# Minibinder mutations against a Gammaproteobacteria SCP2 domain-containing protein

The target was an SCP2 domain-containing protein from a Gammaproteobacteria bacterium.

Target sequence: MDELIAAINDDPELQRRGRYYTCQLKLVVGDRNVMFSVENGQLARIDTDVTIDPDGITLAADADAWRRHRESLPAPGFHDIAAMQDQGHLSISGDVVRWLSNMGYVRGLVKHWSRSDVCSP

Starting binder: MTRRERFFRYLRRIFRNDPEFQQSVDELESDEEDDEDYEYLKRQLRKYFRTHPGDDEDERDLMRFL

All structures and binding outcomes here were computed, and none rests on an affinity measurement.

## Step 1: Leu28→Gln, Glu36→Val

These mutations were predicted to impair binding, so the starting design remained the parent sequence. In helix 2, Leu28 had packed against target Met103, whereas Gln hydrogen-bonded to the backbone of target Leu100 and Ser101. The polar bonds may not have repaid the lost hydrophobic contact. Position 36, in helix 3, went from grazing target His79 to making no steady contact.

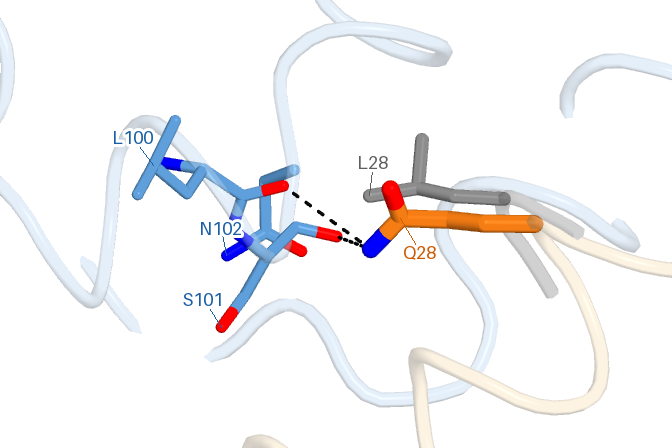
Leu28→Gln near target Leu100, Ser101 and Asn102, with the old binder overlaid on the new pose (old side chain gray, new orange, target residues blue). These views use one predicted model apiece and draw its polar contacts as dashes; a bond that most other predictions lack is treated as absent in the text.

## Step 2: Phe21→Leu, Leu41→Ile

Predicted binding was weaker, and neither mutation was kept. Phe21 in helix 2 had covered target Val97, Leu100 and Ser101, but the smaller Leu reached only Val97. In helix 3, Ile41 retained target Leu100 and added Met103. Either substitution could have been responsible.

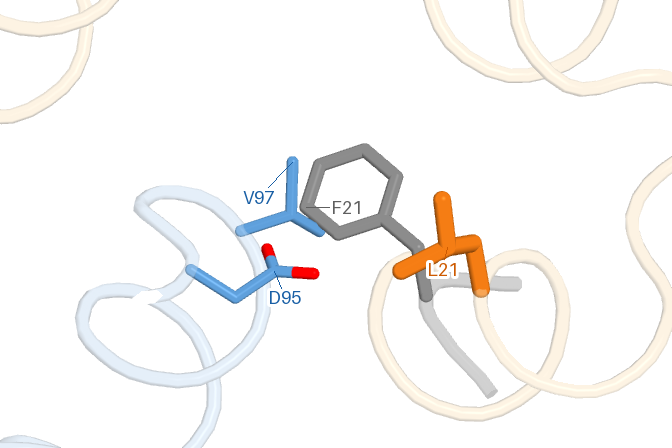
Phe21→Leu near target Asp95 and Val97, with the old binder overlaid on the new pose.

## Step 3: Glu20→Lys, Tyr40→Gln

The predicted effect was strongly negative, and the pair was dropped. No reliable bound structure emerged. Glu20 in helix 2 had formed a salt bridge with target Arg98, which Lys would be expected to repel. Tyr40 in helix 3 had packed against target Ala82, Gln85, Leu100 and Met103 and hydrogen-bonded to Gln85 and Trp99, a role probably needing its ring.

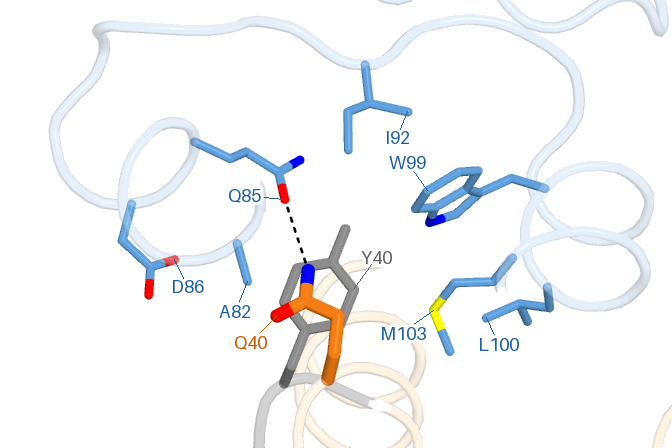
Tyr40→Gln among target Ala82, Gln85, Asp86, Ile92, Trp99, Leu100 and Met103.

## Step 4: Tyr40→Trp

This variant was a far poorer predicted binder and was discarded. The model could not place it on the target with confidence. Trp is bulkier than Tyr and lacks its hydroxyl, suggesting that this site required a particular shape and hydrogen bonding beyond aromatic character.

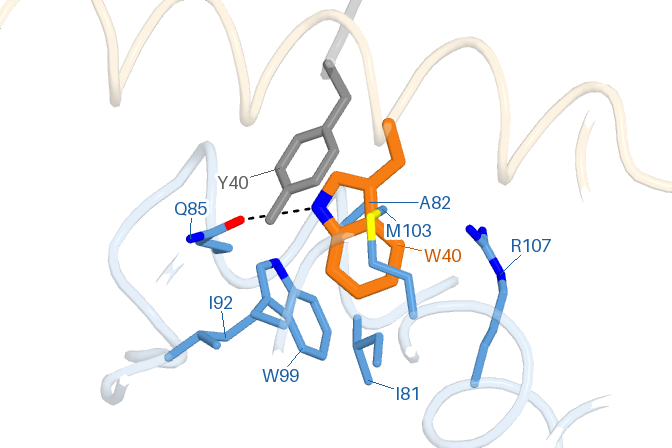
Tyr40→Trp among target Ile81, Ala82, Gln85, Ile92, Trp99, Met103 and Arg107.

## Step 5: Phe8→Leu, Ser24→Ala

The pair was predicted to improve binding and entered the parent sequence. Position 8, in helix 1, had no steady target contact in either form. Ala24 in helix 2 gave up serine's hydrogen bond to the target Leu100 backbone but still packed on Ser101. Elsewhere, binder Pro19 gained contact with target Tyr20, and binder Tyr48 with target Val96. Alanine's preference for helices may have helped, though neither mutation was tested alone.

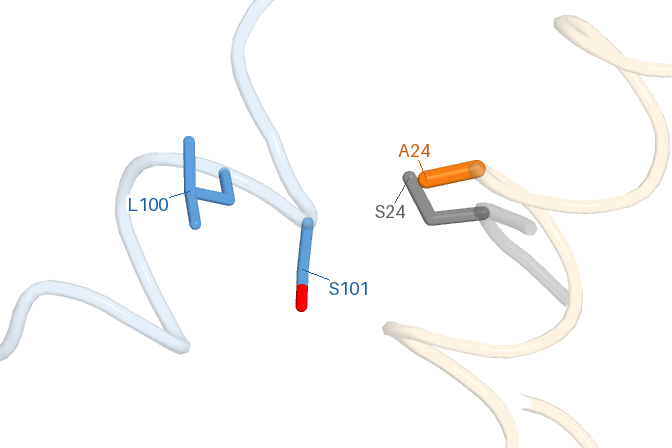
Ser24→Ala beside target Leu100 and Ser101.

## Step 6: Phe15→Leu, Arg43→Lys

Predicted binding was much weaker, so the parent sequence stood. The binding pose became uncertain. Phe15 in helix 1 had rested on target Val97, and Arg43 in helix 3 had paired with target Asp86. Both replacements are conservative, but losing either the ring or arginine's broad charged group may have mattered.

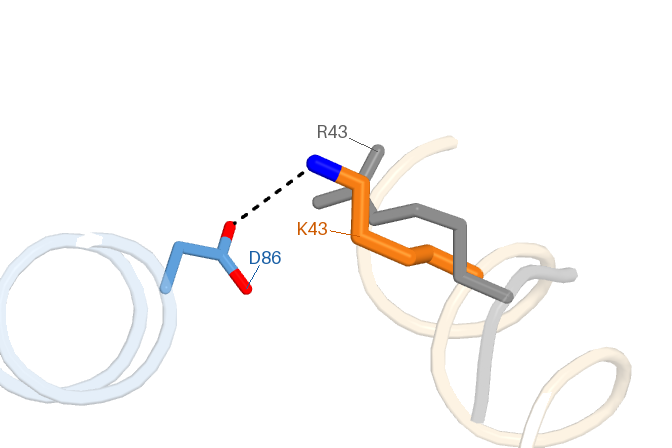
Arg43→Lys with target Asp86.

## Step 7: Glu20→Leu, Gln23→Leu

These mutations were predicted to be highly deleterious and were rejected. Leu20 packed on target Tyr20, Tyr21 and Ser101 but lost the Arg98 salt bridge and Asn102 hydrogen bond. Leu23, also in helix 2, kept target Tyr20 but lost hydrogen bonds to Arg19 and the Arg17 backbone. Hydrophobic packing seemed an inadequate substitute on this arginine-rich surface.

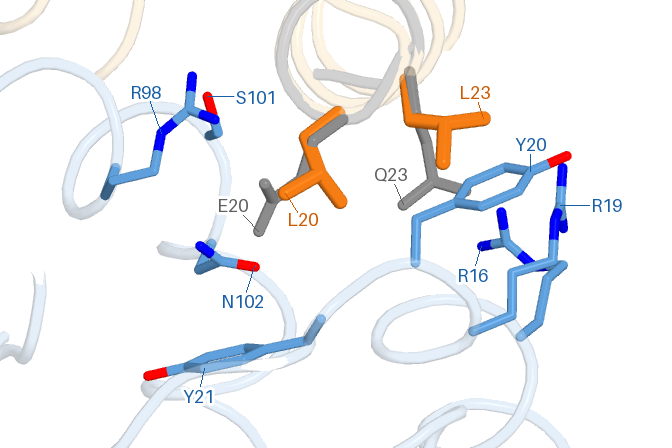
Glu20→Leu and Gln23→Leu near target Arg16, Arg19, Tyr20, Tyr21, Arg98, Ser101 and Asn102.

## Step 8: Phe15→Tyr, Gln44→Lys

The predicted effect was positive, and both mutations were carried forward. Tyr15 preserved the aromatic contact with target Val97. In helix 3, Lys44 packed on target Leu100 as Gln had, and added a salt bridge to Asp86. Lysine's long hydrocarbon stem and charged tip suit these neighbours, a plausible but unisolated source of the gain.

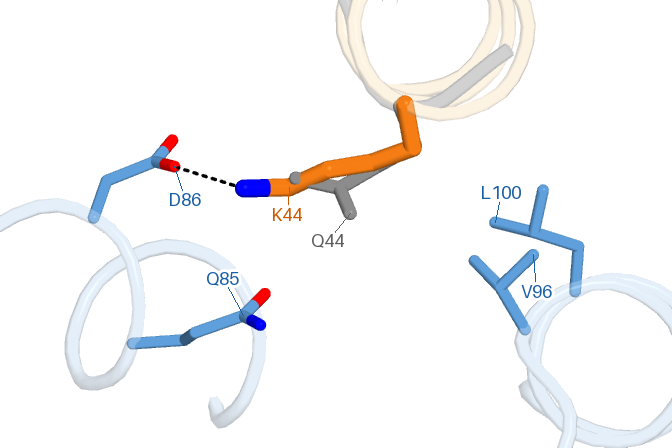
Gln44→Lys near target Gln85, Asp86, Val96 and Leu100.

## Step 9: Glu20→Gln, Glu27→Leu

The result was a poorer predicted binder and was set aside. Gln20 hydrogen-bonded to target Arg98, Asn102 and the Tyr20 backbone but could not form a salt bridge. Further along helix 2, Glu27 had paired with target Arg16, while Leu only brushed Arg16 and Arg17. Removing negative charge opposite these arginines was the likely cost.

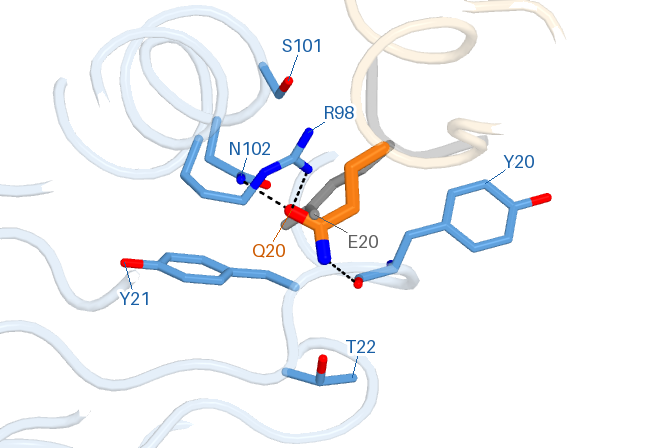
Glu20→Gln near target Tyr20, Tyr21, Thr22, Arg98, Ser101 and Asn102.

## Step 10: Phe21→Met

This mutation was predicted to be beneficial and joined the parent sequence. Phe21 had by now packed only on target Val97, and Met made just glancing contact with Val97 and Ser101. The contacts did not explain the gain; perhaps a flexible side chain fitted more easily.

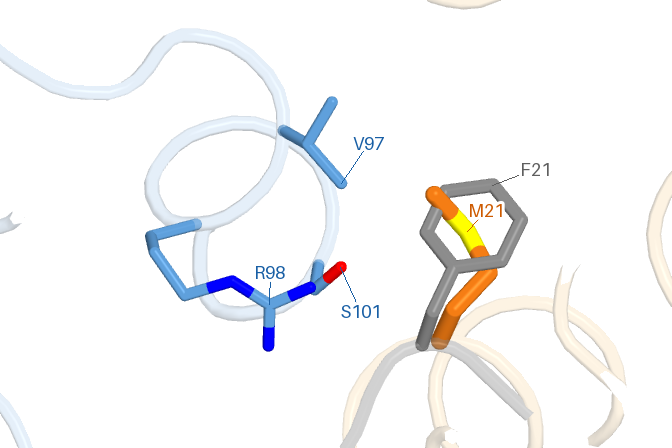
Phe21→Met near target Val97, Arg98 and Ser101.

## Step 11: Arg6→Lys, Gln23→His

Predicted binding was weaker, and the parent sequence was retained. Position 6, in helix 1, made no steady target contact before or after. His23 hydrogen-bonded to the backbone of target Arg16 and Arg17 and packed on Tyr20, but lacked glutamine's bond to Arg19. Binder Asp18 also lost its salt bridge to target Arg98, so the cost may have extended to nearby contacts.

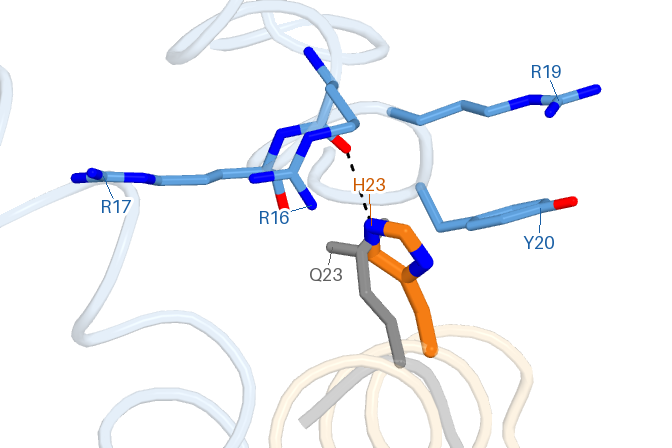
Gln23→His near target Arg16, Arg17, Arg19 and Tyr20.

## Step 12: Asp18→Val, Tyr40→Glu

Together these were predicted to impair binding severely and were not kept. No dependable complex was modelled. Val removed the charge with which Asp18, in the loop after helix 1, had engaged target Arg98. Glu40 replaced a well-packed ring with an acid that target Asp86 might repel.

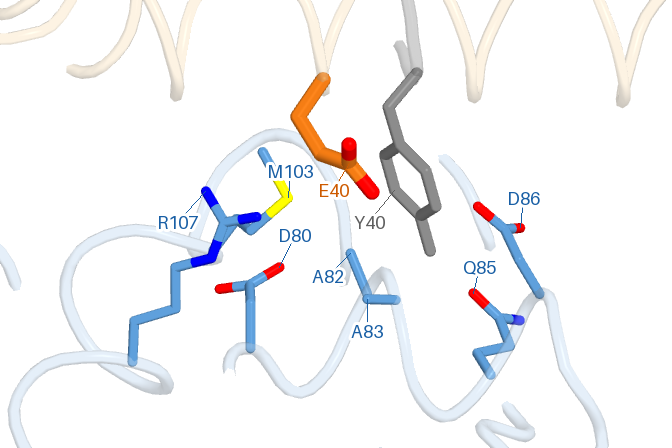
Tyr40→Glu among target Asp80, Ala82, Ala83, Gln85, Asp86, Met103 and Arg107.

## Step 13: Glu27→Asp, Asp37→Thr

The pair was predicted to be roughly neutral and was not adopted. The shorter Asp27 maintained salt bridges with target Arg16 and Arg17. In helix 3, Thr37 replaced a salt bridge to target Arg107 with a hydrogen bond. Both arginine sites still had polar partners, which may explain the tolerance.

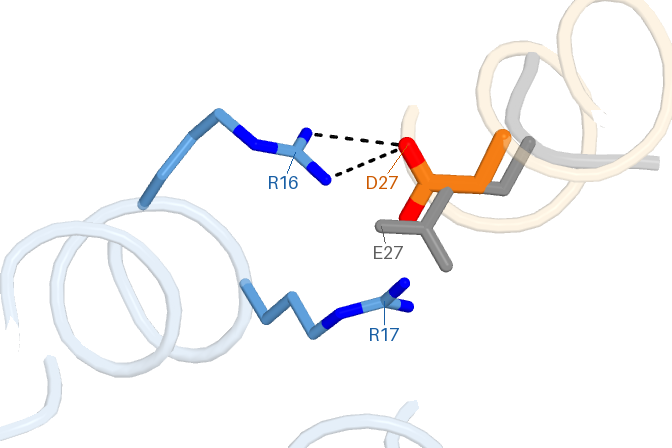
Glu27→Asp with target Arg16 and Arg17.

## Step 14: Glu20→Met, Asp37→Tyr

The predicted effect was negative, leaving the parent sequence unchanged. Met20 packed on target Tyr20, Arg98 and Asn102 without glutamate's polar bonds. Tyr37 traded target Arg107 for Met103 packing and a hydrogen bond to the Leu100 backbone, while binder Asp34 took over Arg107. That compensation suggested, without proving, that position 20 was the costlier change.

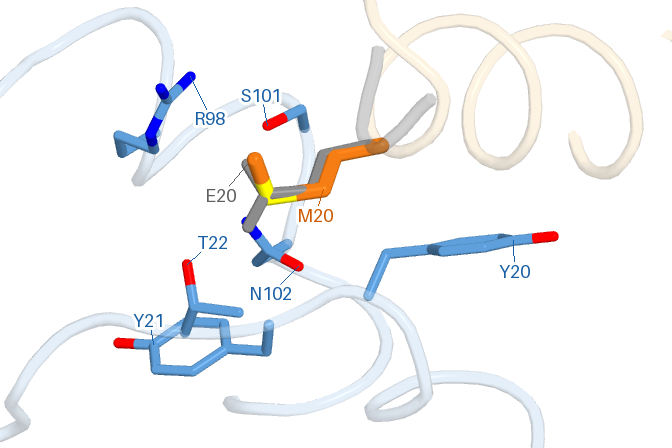
Glu20→Met near target Tyr20, Tyr21, Thr22, Arg98, Ser101 and Asn102.

## Step 15: Tyr40→Ala, Leu41→Glu

Predicted binding was far weaker, and both mutations were discarded. The variant's placement was unreliable. Ala removed the ring and hydroxyl at position 40, while Glu41 introduced a charge where Leu had lightly touched hydrophobic target Leu100. Either could have undermined helix 3's fit.

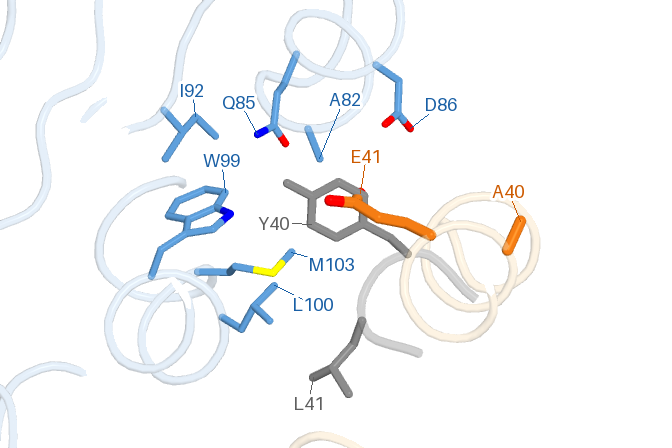
Tyr40→Ala and Leu41→Glu, laid onto the earlier design's pose, with target Ala82, Gln85, Asp86, Ile92, Trp99, Leu100 and Met103.

## Step 16: Met21→Ile

This mutation was predicted to be strongly deleterious and was not retained. Ile packed on target Val97, which Met had only grazed, while binder Glu20 lost its packing on target Asn102. These small changes hardly explained the drop. Isoleucine's β-branch may have fitted helix 2 poorly.

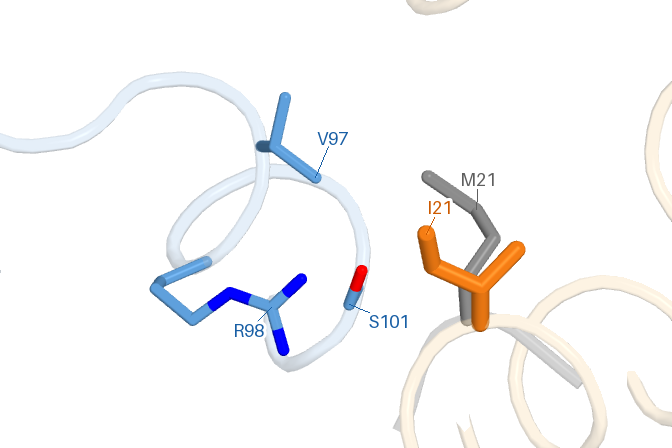
Met21→Ile near target Val97, Arg98 and Ser101.

## The final design and what the target favors

The best design came from step 10 and carried Phe8→Leu, Phe15→Tyr, Phe21→Met, Ser24→Ala and Gln44→Lys. It was a far better predicted binder than the starting design, with a confidently modelled interface.

Final binder: MTRRERFLRYLRRIYRNDPEMQQAVDELESDEEDDEDYEYLKRKLRKYFRTHPGDDEDERDLMRFL

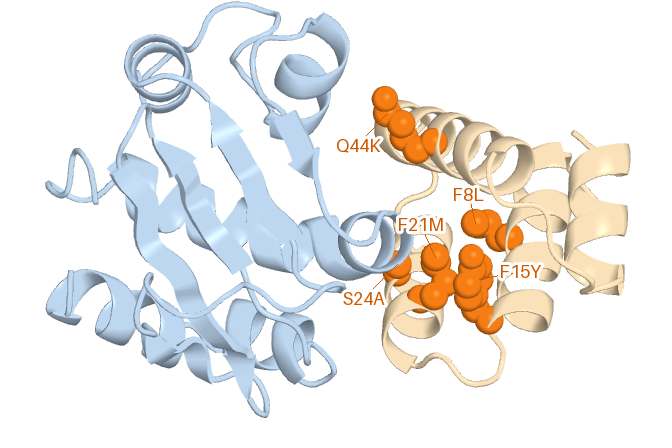
The final complex, with the target pale blue, the binder pale orange and side chains that differ from the start as orange spheres.

The predictions favored hydrophobic packing flanked by complementary charges. Binder Tyr40 appeared central, packing on target Ala82, Asp86, Leu100 and Met103 and hydrogen-bonding to Gln85 and Trp99. Binder Tyr15, Leu45 and Tyr48 covered the patch formed by target Val96, Val97 and Leu100. Position 21 favored flexible Met, and small Ala sufficed at 24.

Around this core, the favored design placed Asp18 and Glu20 against target Arg98, Gln23 against target Arg17 and Arg19, and Arg43 and Lys44 against target Asp86. Either acid served at binder position 27, and Asp or Thr at 37.

The predictions argued against replacing Tyr40, even with Trp, and against Ile at 21. They also disfavored removing the charge of Glu20 or the amide of Gln23, although those mutations were only tried in pairs.